Client: The target is a bacterial HHA-family regulatory protein: MAKTKQEWLYQLRRCSSVNTLEKIIHKNRDSLSNSERESFNSAADHRLAELITGKLYDRIPKEIWKYVR
The starting antibody Fv, with each chain numbered sequentially, is: VH: QVQLVQSGAEVKKPGASVKVSCKGSGYNFALFFMHWVRQAPGQRLEWIGEILPYVNVARYNQKFKGRVTLTVDISASTAYMELSSLRSEDTAVYYCARIADDFPALLIWGQGTLVTVSS VL: DVVMTQSPLSLPVTPGEPASISCRSSQSLQDSFGNNYLNWYLQKPGQSPQLLIYGASNRFSGVPDRFSGSGSGTDFTLKISRVEAEDVGVYYCMQMLETPRTFGQGTKVEIK

Consultant: Every structure and every effect on binding here is a computer prediction rather than a measurement.

Client: What does the first step, heavy V57F + light N35Y, do?

Consultant: Computed binding goes down sharply. Heavy V57 only grazes target I52, as light N35 does target R13. Aromatic rings could reach further, but the variant cannot be placed reliably on the target, so contacts do not explain the loss. The starting design remains the reference, the best so far.

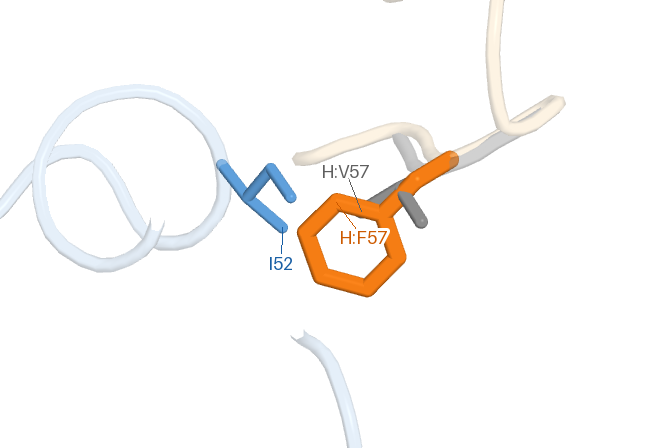
Heavy V57F beside target I52, with the old side chain gray, the new one orange and the target blue. Here and below, any dashes link polar atoms that lie close in one sampled model; some don't hold up in repeat predictions, and the text doesn't count them.

Client: And heavy R59H + heavy F103S + light D31L?

Consultant: Predicted binding is reduced, and the new pose is uncertain. In the reference, heavy R59 hydrogen-bonds to the backbone of target I52 and T53, the heavy F103 backbone bonds to target R14 and S16, and light D31 forms a salt bridge with target R13. Histidine is shorter than arginine and leucine cannot pair with a charge, so either substitution may contribute.

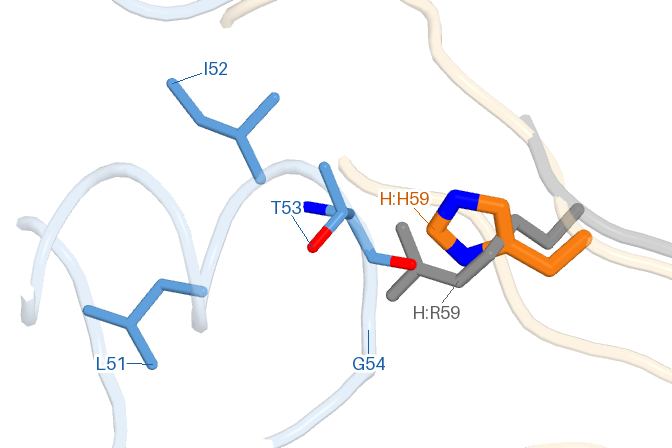
Heavy R59H with target L51, I52, T53 and G54.

Client: What about heavy L52K + heavy I99T + light N35R?

Consultant: The modelled interface deteriorates badly, leaving no dependable pose. Heavy L52 originally rests against target V18, and heavy I99 against target S16. Plausibly, lysine suits the nonpolar valine poorly, while arginine at light 35 brings a like charge near target R13.

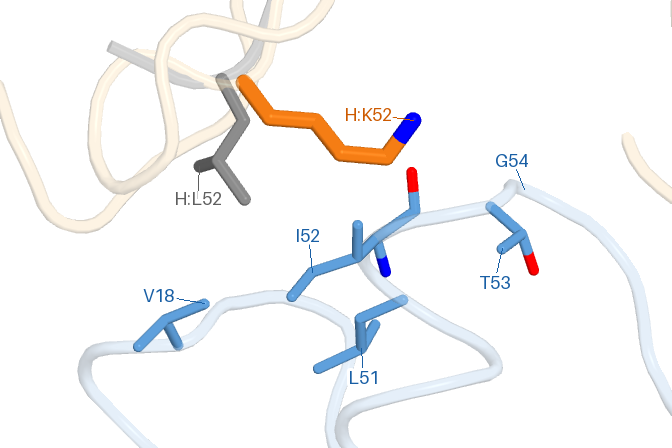
Heavy L52K, overlaid on the reference pose, near target V18, L51 and I52.

Client: How does heavy D102E + light D31G + light N35V fare?

Consultant: Predicted binding is greatly reduced. Glycine at light 31 cannot supply the salt bridge to target R13 or side-chain contact with target L56. Whether heavy 102 keeps its backbone bond to target S16 is unclear, because the variant has no trustworthy placement.

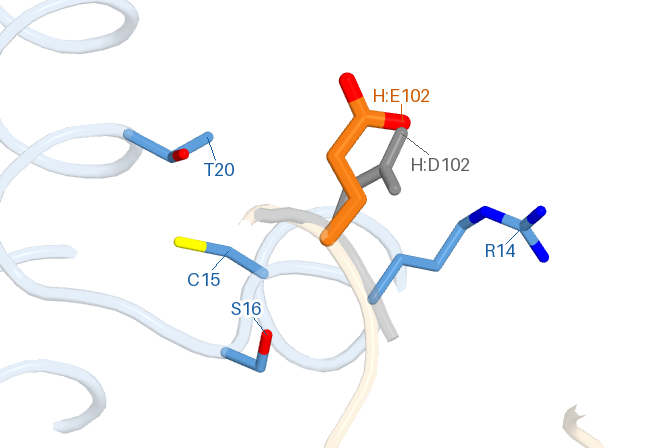
Heavy D102E with target R14, C15, S16 and T20.

Client: What happens with heavy L31H + heavy A100T + heavy D101F + light T99W?

Consultant: Computed binding goes down steeply, so the start is still the reference. There, heavy L31 pairs backbone to backbone with target V18 and N19, the heavy A100 and D101 backbones bond to target S16, and light T99 brushes target G54. Bulkier side chains might disturb these close approaches, but the new geometry is too uncertain to tell.

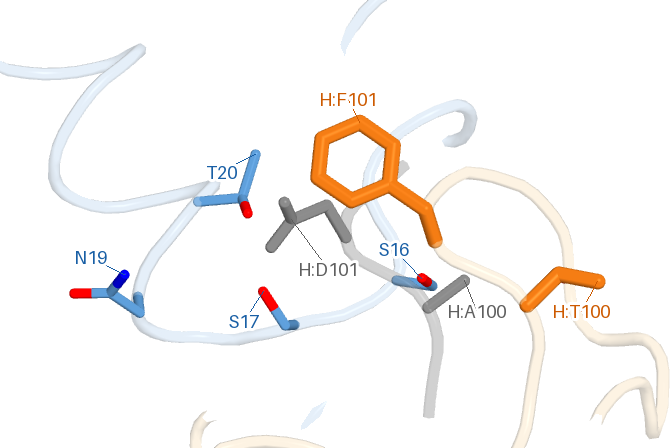
Heavy D101F + heavy A100T with target S16, S17, N19 and T20.

Client: And heavy L31Y + heavy F33T + heavy V57F + heavy D102T?

Consultant: Predicted binding is greatly improved, and this becomes the reference. Heavy F57 lies against target I52 and Y67, a hydrophobic patch that valine hardly reaches. Heavy Y31 extends to target E22 but loses the backbone bond to target N19. Heavy T102 keeps its backbone bond to target S16 and adds contact with target T20, while the small heavy T33 gives up most contact with target L51.

The added packing may explain the gain, though no substitution is isolated. Heavy V57F also appears in the first step's loss, so the accompanying substitutions matter.

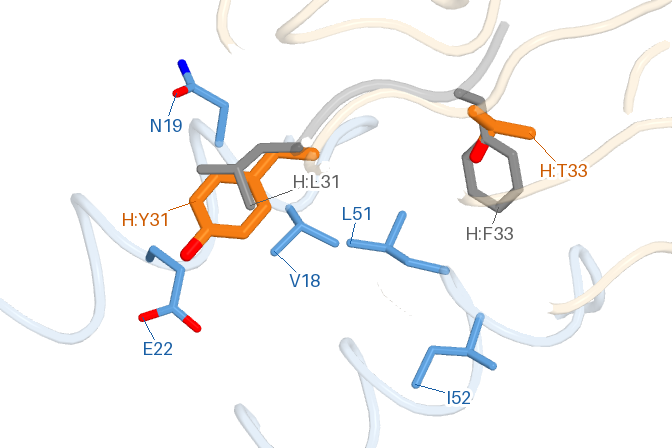
Heavy L31Y + heavy F33T with target V18, N19, E22, L51 and I52.

Client: What does heavy F32Y + heavy F103E do?

Consultant: The modelled interface improves, and both are carried forward. Heavy Y32 keeps its ring against target S17 and N19 and adds a hydrogen bond to that asparagine, a plausible benefit of the hydroxyl. Heavy 103 bonds to target S16 through its backbone with either side chain. Heavy I99 and Y54 regain target contact, although heavy A100 and D101 lose some backbone bonds.

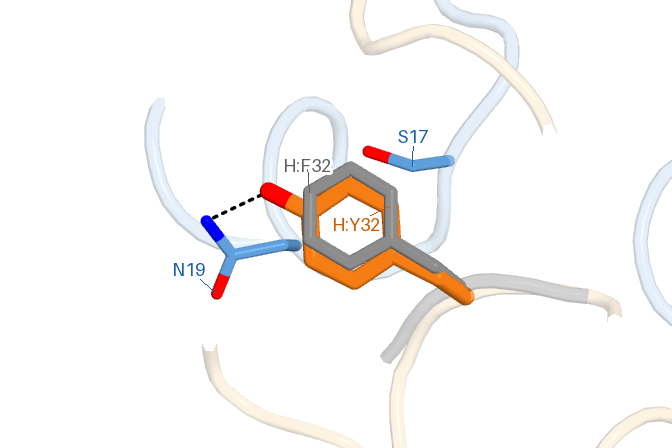
Heavy F32Y with target S17 and N19.

Client: How about heavy Y31L + heavy Y32T + light S32H?

Consultant: Computed binding goes down a long way, and the reference stands. Heavy L31 recovers the backbone bond to target N19, and light H32 bonds to target Q6. However, heavy T32 has no lasting hold on the target, losing both the ring contact and the hydrogen bond. That is a likely cause, alongside a lost bond between heavy D101 and target T20.

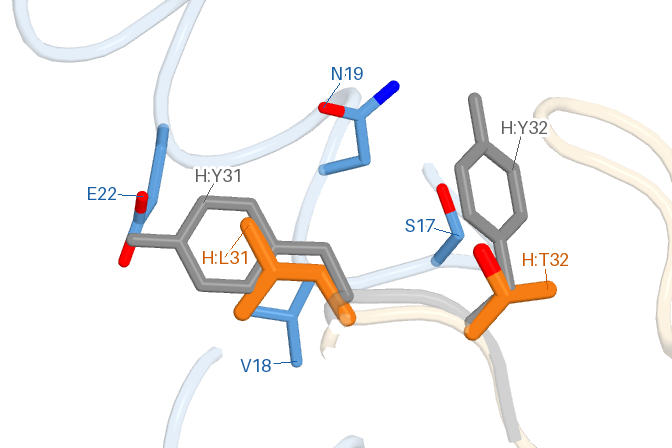
Heavy Y31L + heavy Y32T with target S17, V18, N19 and E22.

Client: And heavy Y31L + heavy A100G + light N35Y?

Consultant: Computed binding goes up, making this the reference. Where light N35 only skims target R13, the tyrosine lies against target R14, and light Y37 gains a hydrogen bond to the same R14. Aromatic rings often pair well with arginine, which may help here. Heavy L31 again restores the backbone bond to target N19, while heavy G100, like alanine, hardly meets the target. Heavy Y31L is thus compatible with a gain, which points suspicion in the previous step toward its partners.

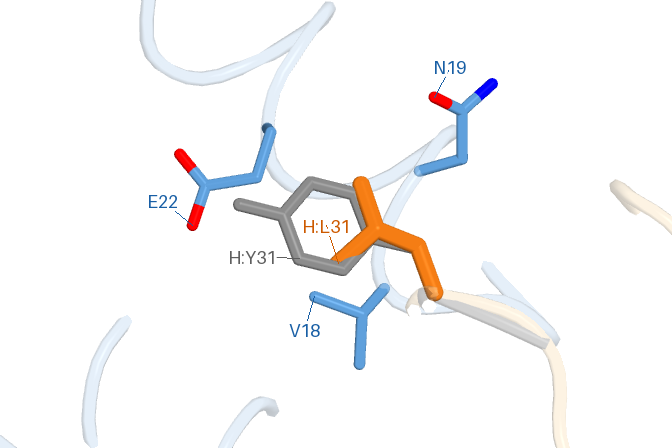
Heavy Y31L with target V18, N19 and E22.

Client: What comes of heavy F57T + heavy T102D + heavy E103Y + light S32E?

Consultant: The modelled interface deteriorates severely. Heavy T57 only brushes target I52, where phenylalanine covers target I52, T53 and Y67. Light E32 gains a salt bridge to target R13 but sits near the negative target D58. Contacts at heavy 102 and 103 stay the same, so lost packing and charge repulsion seem the likelier causes.

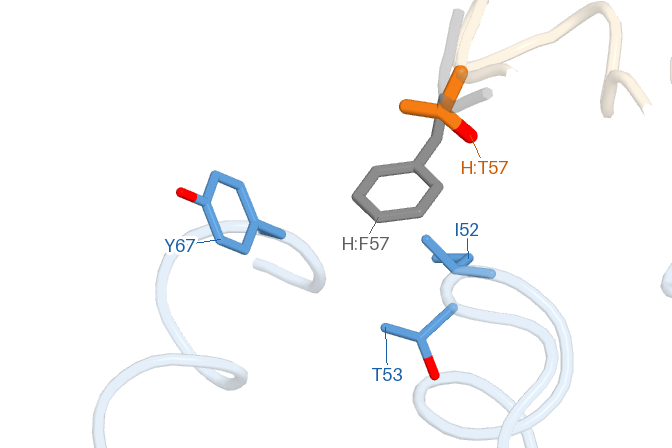
Heavy F57T with target I52, T53 and Y67.

Client: What about heavy L31K + heavy V55I + heavy T102D + heavy P104E?

Consultant: Predicted binding is strongly reduced, with no reliable pose to inspect. In the reference, heavy L31 meets target V18 and N19, and heavy V55 meets target I52. Heavy T102 and P104 make only glancing contact, but removing proline and adding acids to an already acidic loop could alter its shape.

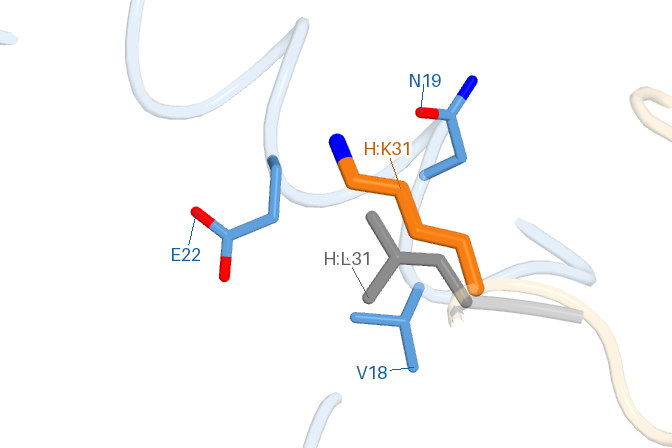
Heavy L31K, overlaid on the reference pose, with target V18, N19 and E22.

Client: And heavy Y32L + heavy Y54A + heavy G100Y + heavy D101L?

Consultant: Computed binding goes down drastically. The variant's placement is unresolved, but it lacks the rings that meet target S17, V18 and N19. Leucine also cannot reproduce the side-chain hydrogen bonds from heavy D101 to target S17 and T20, and tyrosine at heavy 100 may crowd the loop.

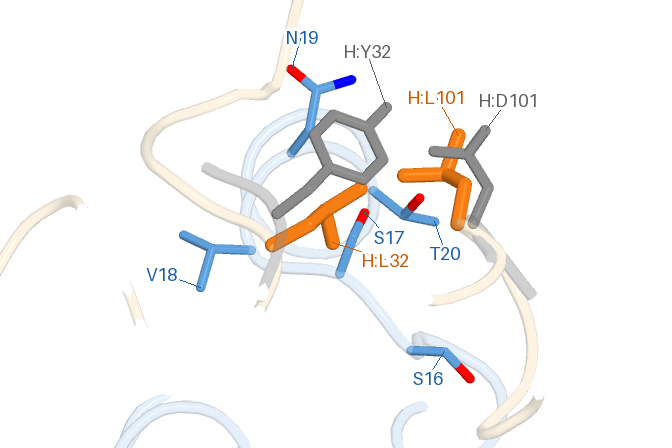
Heavy D101L + heavy Y32L, overlaid on the reference pose, with target S16 through T20.

Client: How does heavy L31G + heavy T33M + light F33S turn out?

Consultant: Predicted binding is much reduced. Heavy G31 keeps only its backbone bond to target V18, and heavy M33 makes just faint contacts. Light F33 spans target L9, Y10 and R13, whereas serine reaches only Y10 of that patch. Removing hydrophobic surface from both chains probably accounts for the drop.

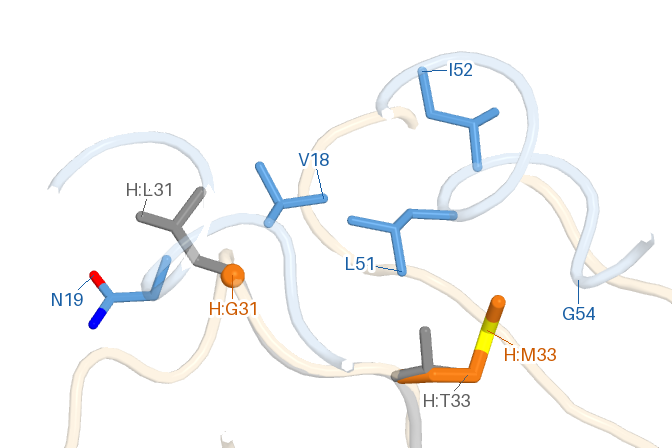
Heavy L31G + heavy T33M with target V18, N19, L51, I52 and G54.

Client: What does heavy L31K + heavy G100P + light Y35F give?

Consultant: The modelled interface deteriorates sharply, which the contacts explain poorly. Heavy K31 keeps leucine's contacts and adds a salt bridge to target E22, heavy P100 gains a backbone bond to target S16, and light F35 still lies against target R14. Light Y37 does lose its hydrogen bond to that arginine, and proline may strain the loop. Extra contacts do not guarantee better predicted binding.

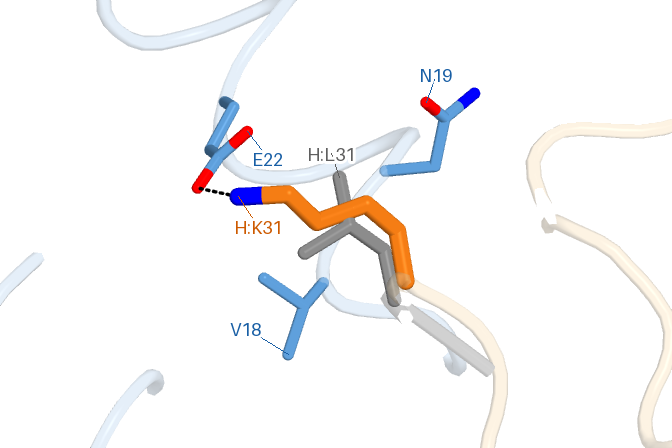
Heavy L31K with target V18, N19 and E22.

Client: And heavy L31K + heavy Y54R + heavy T102D + light S32P?

Consultant: Computed binding goes down heavily. Heavy K31 and R54 both form salt bridges with target E22 while staying against target V18. But light P32 has no stable contact, light D31 loses its salt bridge to target R13, and light Y35 comes off target R14. Proline may distort that light-chain loop, costing more than the new charge pairs return.

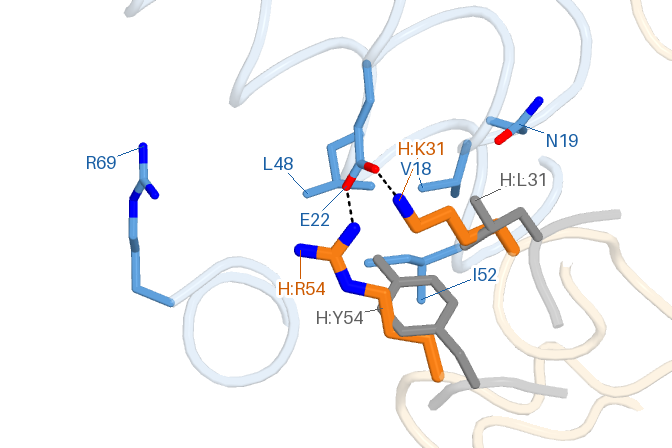
Heavy L31K + heavy Y54R with target residues including V18, N19 and E22.

Client: What about heavy E50D + heavy G100R + light F33Q + light Y37F?

Consultant: Predicted binding is reduced by a wide margin. Light Q33 keeps target Y10 but loses target L9 and R13. Light F37 stays against target L56 but lacks the hydroxyl for bonding to target R14. Heavy D50 loses a faint contact with target G54, while heavy R100 gains a backbone bond to target S16. The light-chain losses offer a reasonable, though unisolated, explanation.

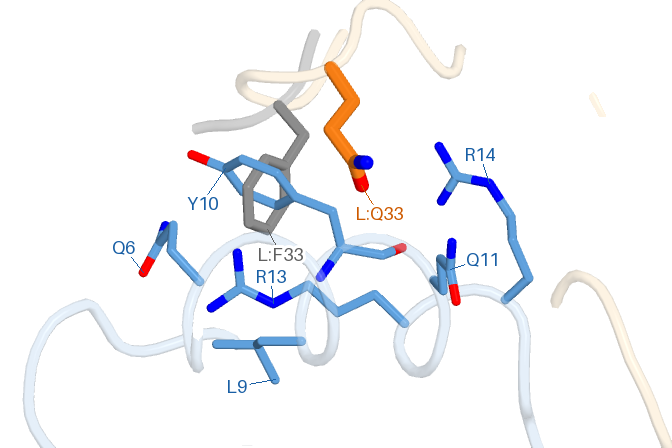
Light F33Q with target residues including L9, Y10 and R13.

Client: Which design is best overall?

Consultant: The reference from step nine, whose predicted binding is greatly improved over the start and whose interface is modelled with confidence. It carries heavy F32Y + heavy F33T + heavy V57F + heavy A100G + heavy D102T + heavy F103E + light N35Y, with heavy 31 back to leucine.
Its sequence is: VH: QVQLVQSGAEVKKPGASVKVSCKGSGYNFALYTMHWVRQAPGQRLEWIGEILPYVNFARYNQKFKGRVTLTVDISASTAYMELSSLRSEDTAVYYCARIGDTEPALLIWGQGTLVTVSS VL: DVVMTQSPLSLPVTPGEPASISCRSSQSLQDSFGYNYLNWYLQKPGQSPQLLIYGASNRFSGVPDRFSGSGSGTDFTLKISRVEAEDVGVYYCMQMLETPRTFGQGTKVEIK

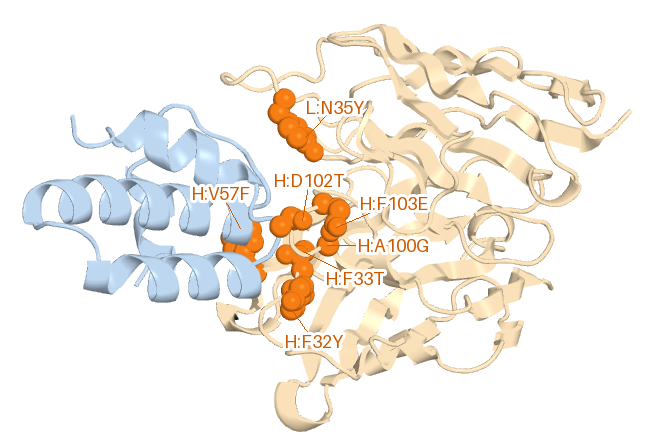
The whole final complex, with the target pale blue, the binder pale orange and side chains that differ from the start as orange spheres.

Client: So what does this target want from a binder?

Consultant: Since substitutions always come in groups here, individual preferences are inferred. Along target S16 to T20, the predictions favor backbone pairing from heavy L31 and D101, supported by leucine's packing, aspartate's hydrogen bonds and a tyrosine at heavy 32. Around target V18, I52 and Y67, they favor hydrophobic and aromatic side chains: heavy L52, Y54, V55 and F57. On the light chain, they favor an acid at 31 for target R13, an aromatic ring at 33 across target L9, Y10 and R13, and tyrosines at 35 and 37 around target R14.

They disfavor sets of substitutions that shrink those rings, enlarge heavy 100, put an acid near target D58, introduce proline into the contacting loops, or gain salt bridges to target E22 while loosening the hold on target R13 and R14.